The target is the ubiquitin-like domain-containing protein of Blepharisma stoltei.

Target sequence: MASVCFIFPNSSQKLEAEISGELTIRSVKQDLLSKRWPQDQISREKVDSLRFFCMGKELQDDQKLRDYSLPDTNVPIPIHVHIIKTSITRPESHGDGKWCCSCQMF

Starting nanobody, numbered sequentially along the chain: QVQLQESGGGLVQAGGSLRLSCAASAAGLRVEYMGWYRQAPGKERAAAAAAWSDGTAHAADSVKGRFTISRDNAKNTVYLQMNSLKPEDTAVYYCAADVYDGGYNFYWGQGTQVTVSS

Predicted starting complex, target first:
């Protein structure tokens, strides 16, 4: 079990949790959304995806929590949660290679 | 850009005390977390103590009762009072801070050496 603390942007609430190191980051994100989502955040139905940042590194969905060599201590390790909100996506009427504001579409 | 400045390390005899300080140059920014990490020779960097902006504090079991973390939110400064030092506390001690600066920025200090002689 790893001791972590999820930190949400623009909120004073933080969430301490004990998470199995055998879980993938994808599973941890799903557990956070389904079981532990803070009441002061946007509705979980408006969340498209989450990004986790720990100690300056983005945690990848396919990796397990223990793959990041977290310290073996009872001191919670901060994990920043970045929320990617569901938005009205411009229709992809024809596949002509349009760009979004800050990323490549496709 | 945020910088962390540690001070207070040094050489001390077992049973002695040291007080570490770390100031973050983060005026006007929200600093949610400040902590002390340590890296002993041949070991991975590990958290020793952490202090959150809401007053919550944690200490690793290996140092609980001997180390006390405190912070001054107005100065963005964290302190580590280290008492009853043991040779196994010998390490480079790093200050760390989470700073909300329009992104997810985690900053490290340069480290300060603490050496505890038997």
């Amino acid at each position: 079990m790893a001791s972590v603390c999820f930190i949400f942007p623009n909120s004073s609430q933080k969430l301490e949790a004990e998470i199995s190191g055998e879980l993938t980051i994808r599973s941890v994100k799903q557990d956070l959304l389904s079981k532990r989502w803070p009441q002061d955040q946007i509705s979980r139905e408006k969340v498209d995806s989450l990004r986790f940042f720990c100690m300056g590194k983005e945690l990848q969905d396919d990796q397990k929590l223990r793959d990041y060599s977290l310290p073996d201590t009872n001191v919670p390790i901060p994990i920043h949660v970045h929320i990617i909100k569901t938005s009205i996506t411009r229709p992809e009427s024809h596949g002509d290679g349009k760009w979004c504001c800050s990323c490549q579409m496709f | 850009q945020v910088q962390l400045q540690e001070s207070g390390g040094g050489l001390v005899q077992a049973g002695g005390s040291l007080r570490l300080s770390c100031a973050a140059s983060a005026a006007g920014l929200r600093v949610e977390y400040m902590g002390w990490y340590r890296q002993a020779p041949g070991k991975e960097r590990a958290a020793a103590a952490a202090a959150w902006s809401d007053g919550t504090a944690h200490a690793a079991d290996s140092v609980k009762g001997r180390f006390t973390i405190s912070r001054d939110n107005a100065k963005n400064t964290v302190y580590l009072q280290m008492n009853s030092l043991k040779p196994e506390d010998t390490a480079v001690y790093y200050c760390a801070a989470d700073v909300y600066d329009g992104g997810y920025n985690f900053y490290w200090g340069q480290g300060t050496q603490v050496t505890v002689s038997s």

Every structure and binding effect described here is a computed prediction, not a measurement.

## Variant 1: R30→Q

The replacement R30→Q, in the binder's CDR1, scores about level with the starting design. Neither arginine nor glutamine holds a steady contact with the target, which suggests that this charge matters little. The starting design remains the baseline, the best design so far.

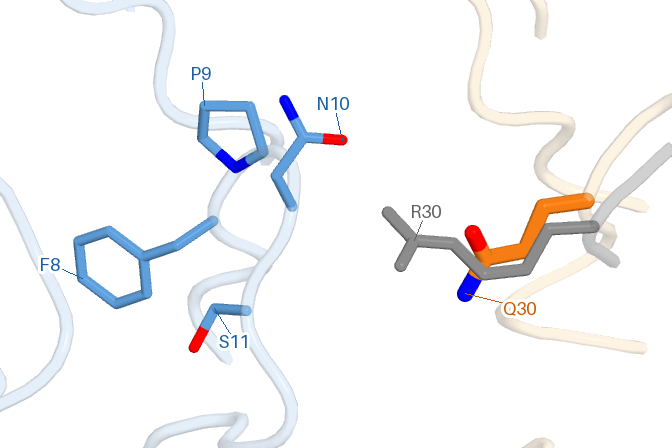
R30→Q near target F8, P9, N10 and S11, with the old side chain gray, the new one orange and target residues blue. Each close-up shows one of several predicted models, with close polar atoms joined by dashes; the text counts only contacts that most of the models share.

## Variant 2: D98→N

With D98→N in CDR3, the nanobody is predicted to bind more weakly. Aspartate hydrogen-bonds to target H80 and rests against it, whereas the variant has no reliable placement on the target. Asparagine is nearly the same size, so the negative charge or acceptor pattern of the carboxylate probably matters.

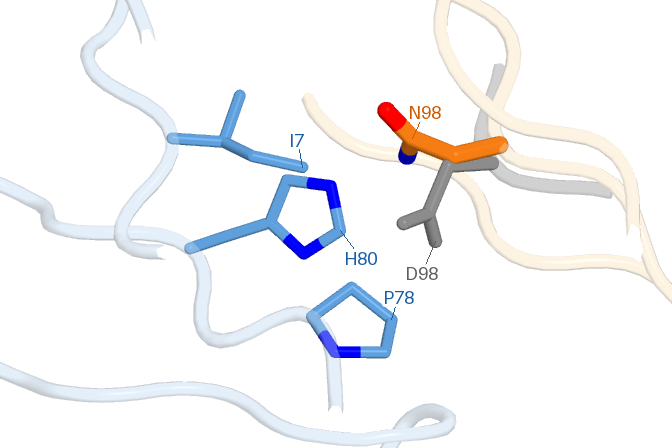
D98→N beside target I7, P78 and H80.

## Variant 3: H58→Y

H58→Y in CDR2 is computed to be unfavorable. Histidine hydrogen-bonds to target E16 while lying against target P76. No convincing complex emerges with tyrosine, whose longer side chain may be unable to serve both roles.

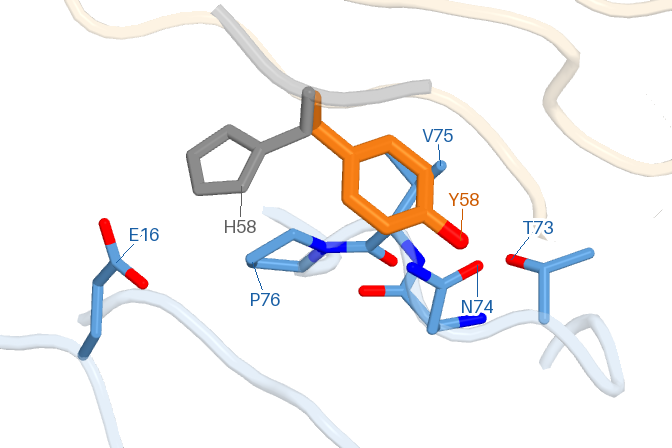
H58→Y, overlaid on the baseline pose, near target E16, V75 and P76.

## Variant 4: D54→N

The CDR2 variant D54→N is expected to be a weaker binder. Aspartate forms a salt bridge with target K14, which a neutral amide cannot reproduce. Losing that charge pair is the likely cause, although the variant's binding geometry is uncertain.

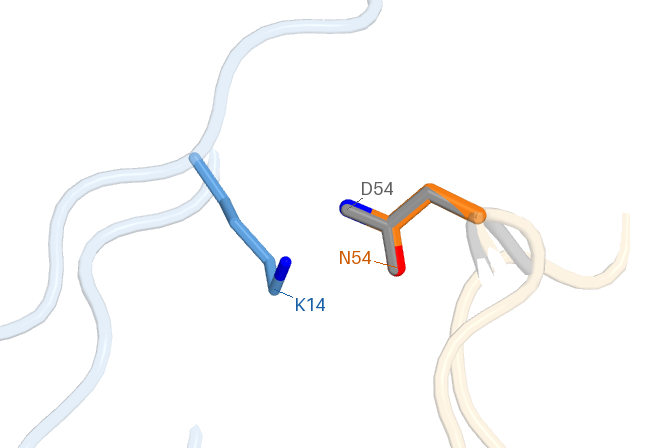
D54→N, overlaid on the baseline pose, with target K14.

## Variant 5: R30→T + H58→D

Together, R30→T + H58→D score below the baseline, and the variant cannot be placed with confidence. Binder R30 has no lasting partner, whereas H58 engages target E16 and P76. Aspartate could be repelled by that glutamate, but the paired replacements cannot be judged separately.

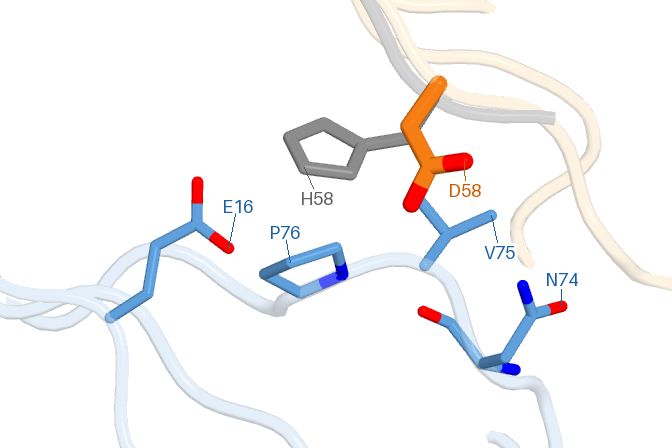
H58→D, overlaid on the baseline pose, near target E16, N74, V75 and P76.

## Variant 6: Y100→F

Y100→F in CDR3 leaves predicted binding essentially unchanged. Neither ring engages the target consistently, so the hydroxyl appears dispensable. With nothing gained, the baseline keeps tyrosine.

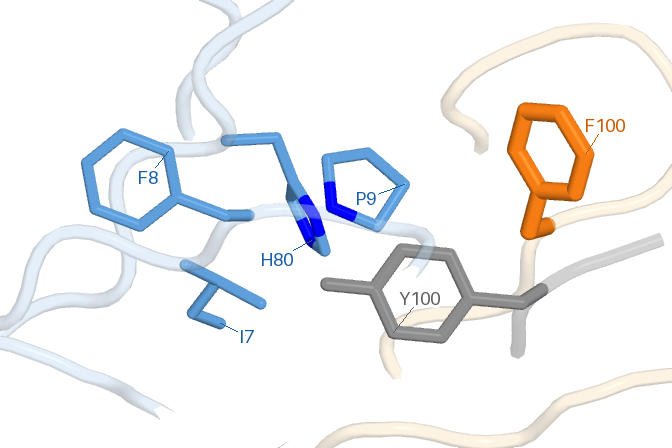
Y100→F with target I7, F8, P9 and H80.

## Variant 7: F106→W

With F106→W in CDR3, the nanobody is predicted to bind more tightly. Phenylalanine lies against target M55, and tryptophan keeps that contact while also reaching target P78. The larger ring plausibly covers more nonpolar surface, outweighing the loss of binder Y37's contact with target M55. This variant becomes the baseline.

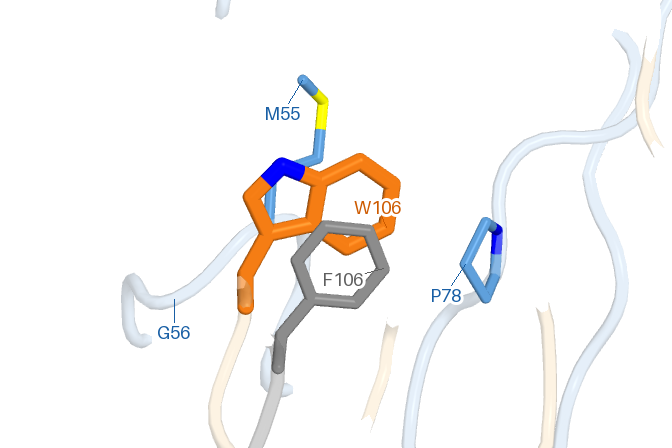
F106→W beside target M55, G56 and P78.

## Variant 8: H58→F

H58→F scores below the new baseline. Histidine hydrogen-bonds to target E16 and touches target V75 and P76. Phenylalanine sits against target E16 and P76 but cannot form the hydrogen bond, and binder Y104 also loses contact with target F53. Taken with the tyrosine result, this suggests that position 58 needs a well-placed donor as well as a ring.

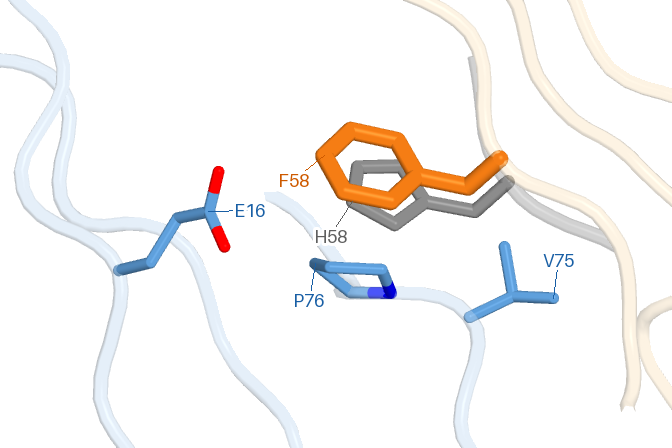
H58→F with target E16, V75 and P76.

## Variant 9: W52→E

W52→E in CDR2 is computed to be strongly unfavorable. Tryptophan spreads across target C5, I7, K14 and P78, while the glutamate variant finds no dependable pose. Although an acid might pair with the lysine, it is probably a poor substitute for a broad ring on this largely nonpolar patch of strands.

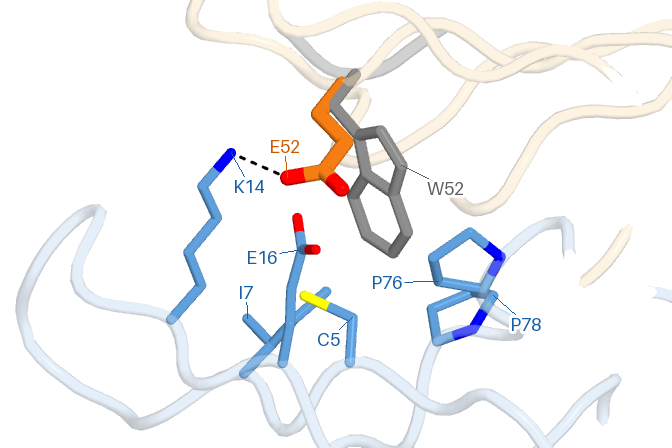
W52→E among target C5, I7, K14 and P78.

## Variant 10: E32→G + Y104→H

Combining E32→G + Y104→H, in CDR1 and CDR3, is expected to give a much weaker binder. Binder E32 only grazes target I7, while Y104 leans on target F53 and H80. The variant's placement is unresolved. A more flexible CDR1, a smaller ring at 104, or both could be responsible.

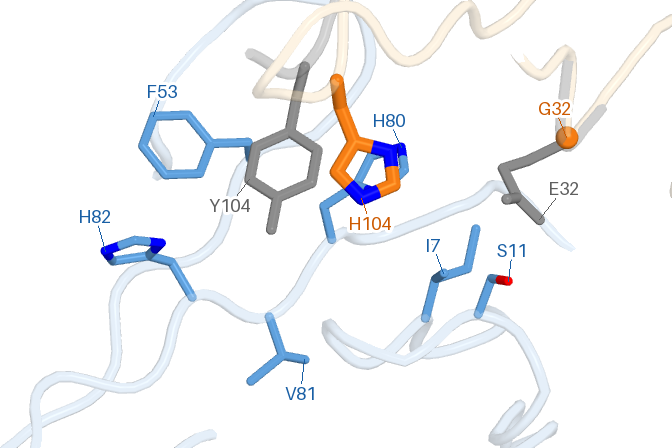
E32→G + Y104→H, overlaid on the baseline pose, near target I7, F53 and H80.

## Variant 11: R30→V + Y104→W

The pair R30→V + Y104→W scores above the baseline. Arginine brushes target P9 and S11, and valine makes no persistent contact. At 104, tryptophan stays against target H80 but gives up tyrosine's contact with target F53. These contacts do not explain the gain, and this comparison credits neither replacement alone. Both are carried forward.

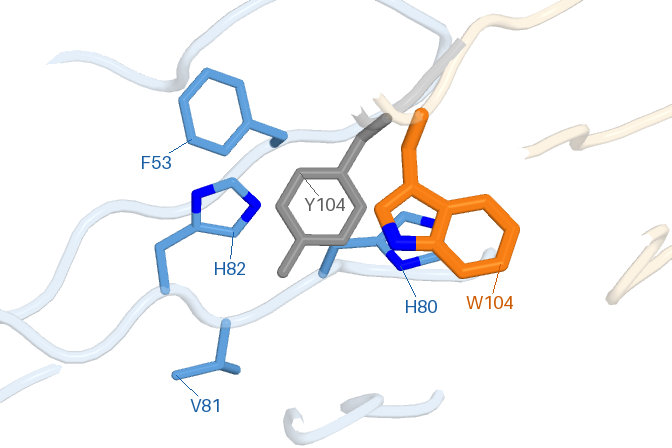
Y104→W beside target F53, H80, V81 and H82.

## Variant 12: H58→D + W106→F

With H58→D + W106→F, the nanobody is predicted to bind far more weakly, and no reliable complex results. The pair removes the histidine that bonds to target E16 and the tryptophan that spans target M55 and P78. Earlier variants favor each of these residues, so both losses probably contribute.

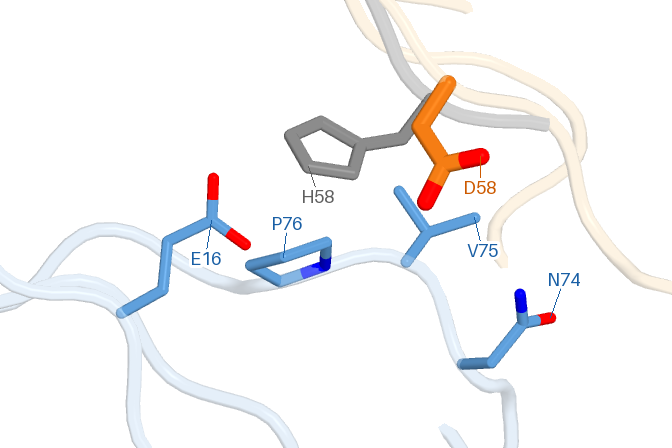
H58→D, superimposed on the baseline pose, with target E16, N74, V75 and P76.

## Variant 13: T56→R

T56→R in CDR2 is computed to be roughly neutral. Threonine hydrogen-bonds to target K14. Arginine instead lies along that lysine and forms a salt bridge with target E16, while binder E32 gains one with target K14. Such charge pairs may only repay the cost of shedding water and ordering long side chains. The baseline retains T56.

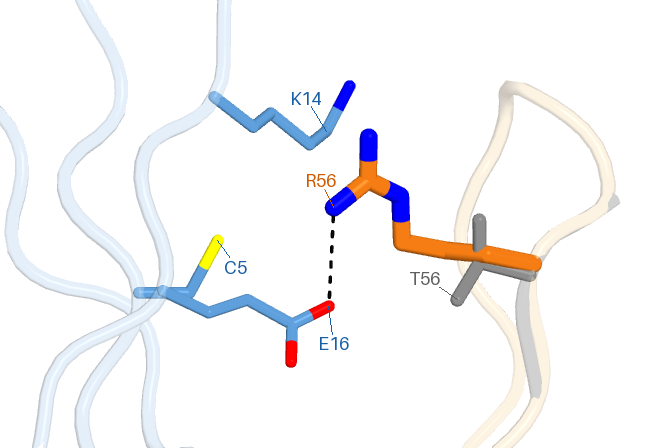
T56→R near target C5, K14 and E16.

## Variant 14: W52→Y

The variant W52→Y is expected to be a much stronger binder. Tyrosine preserves tryptophan's packing against target C5, I7, K14 and P78, and exchanges packing at target P76 for a hydrogen bond to its backbone. Elsewhere, binder E32 settles against target H80, and binder W108 leaves target M55.

Proline has no backbone NH, so its carbonyl must accept the bond. Tyrosine likely suits the site because its ring covers the nonpolar patch while its hydroxyl satisfies this oxygen. Y52 joins the baseline.

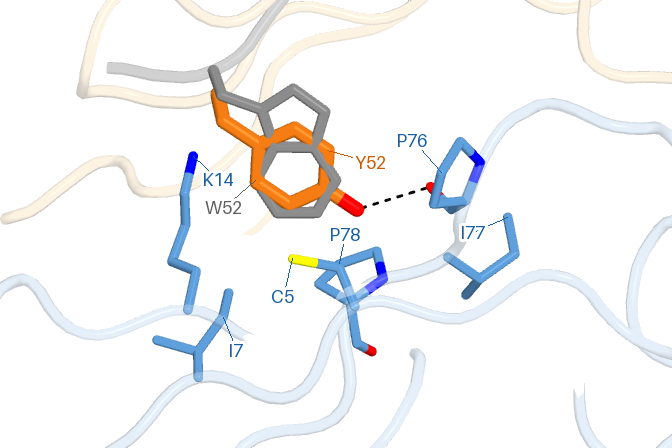
W52→Y among target C5, I7, K14, P76 and P78.

## Variant 15: A50→T + T56→S

In CDR2, A50→T + T56→S is computed to be unfavorable. Threonine at 50 presses against target V75, which alanine only skims. Serine at 56 keeps a glancing contact with target K14 but not E16. Binder A59 and D61 lose their backbone hydrogen bonds to target N74, suggesting a costly shift that cannot be assigned to either replacement alone.

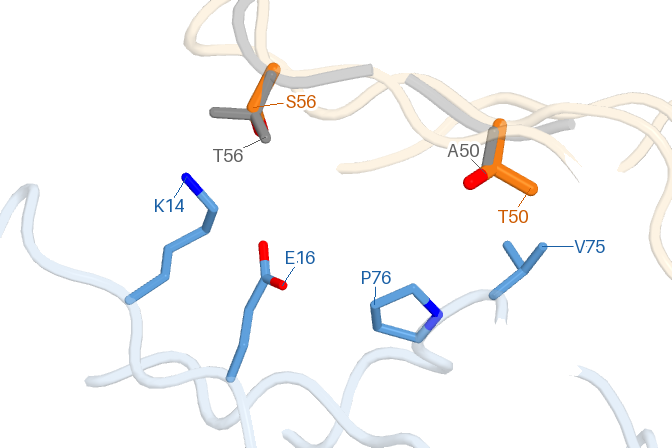
A50→T + T56→S with target K14, E16, V75 and P76.

## Variant 16: W104→Y

The reversion W104→Y scores below the baseline. In the current complex, tryptophan both touches and hydrogen-bonds to target H80. Tyrosine keeps the packing and regains target F53 but lacks the bond, and binder A59 loses its backbone bond to target N74. This single replacement supports a benefit from W104 itself, perhaps through its indole NH.

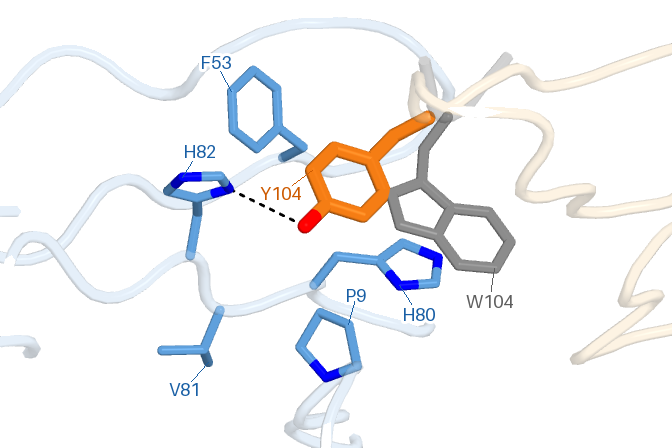
W104→Y near target F53, H80 and H82.

## Variant 17: W104→L + W106→F

With W104→L + W106→F, the nanobody is predicted to bind much more weakly. Leucine touches target H80 without hydrogen bonding, and phenylalanine holds target M55 but no longer reaches P78. Binder framework residues pick up contacts, Y37 and W108 with target M55 and D61 with target N74, but these apparently cannot make up for the smaller CDR3 side chains.

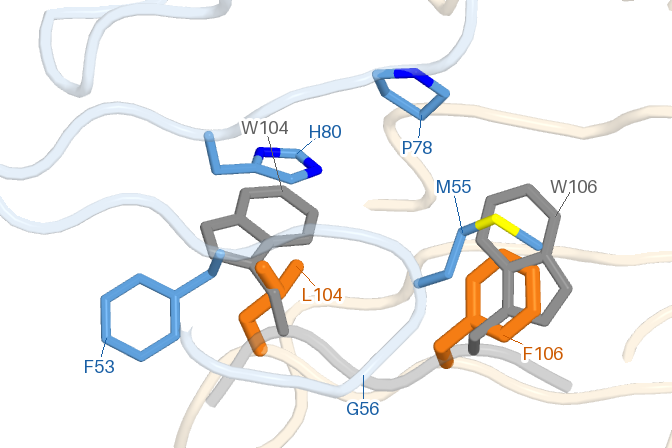
W104→L + W106→F beside target F53, M55, P78 and H80.

## Variant 18: Y33→I

Y33→I in CDR1 is expected to give a weaker binder. Both side chains rest on target P78, so the cost may be indirect. Binder E32 loses target H80, binder Y52 loses target I7, and binder Y37 moves from target P71 to L70. Binder E44 and H58 gain contacts with target P71 and V75, respectively. The tyrosine may help seat the wider interface, and it is retained.

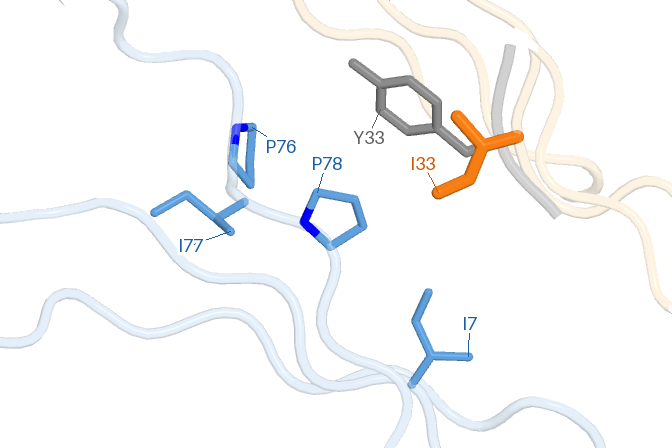
Y33→I with target I7, P76, I77 and P78.

## The resulting design and what the target favors

The best design carries R30→V + W52→Y + Y104→W + F106→W. It has a confidently modelled interface and is predicted to bind far more tightly than the starting nanobody.

Final sequence: QVQLQESGGGLVQAGGSLRLSCAASAAGLVVEYMGWYRQAPGKERAAAAAAYSDGTAHAADSVKGRFTISRDNAKNTVYLQMNSLKPEDTAVYYCAADVYDGGWNWYWGQGTQVTVSS

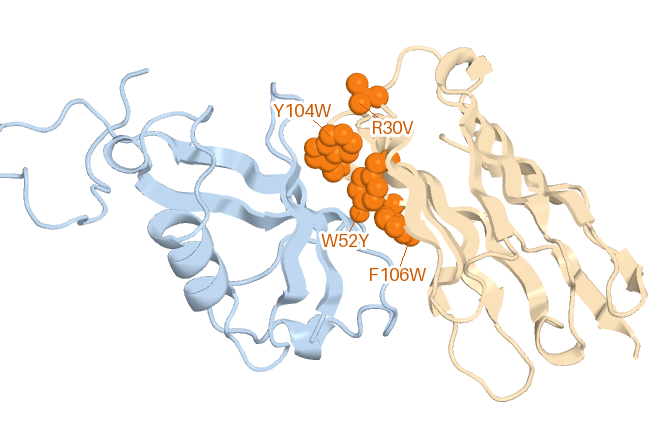
The final complex, with the target pale blue, the binder pale orange and side chains that differ from the start as orange spheres.

The predictions favor aromatic side chains matched to their sites. Binder position 52 does best with tyrosine, which covers target C5, I7, K14 and P78 and bonds to the P76 backbone. Tryptophan is preferred at 106, bridging target M55 and P78, and at 104, where it both packs and hydrogen-bonds at target H80. At 33, tyrosine is favored over isoleucine.

Around these rings, the predictions favor keeping specific polar pairs: binder D54 with target K14, binder H58 with target E16, and binder D98 with target H80. The backbone bonds from binder A59 and D61 to target N74 also appear worth preserving. Binder positions 30, 56 and 100 tolerate the single replacements tried, without gain.

The changes computed to be unfavorable include neutralizing D54 or D98, putting an acid at 52, exchanging H58 for another ring, and shrinking 104 and 106 together. An added contact or salt bridge is not enough to improve predicted binding, so each replacement should be judged with its effects on the rest of the interface.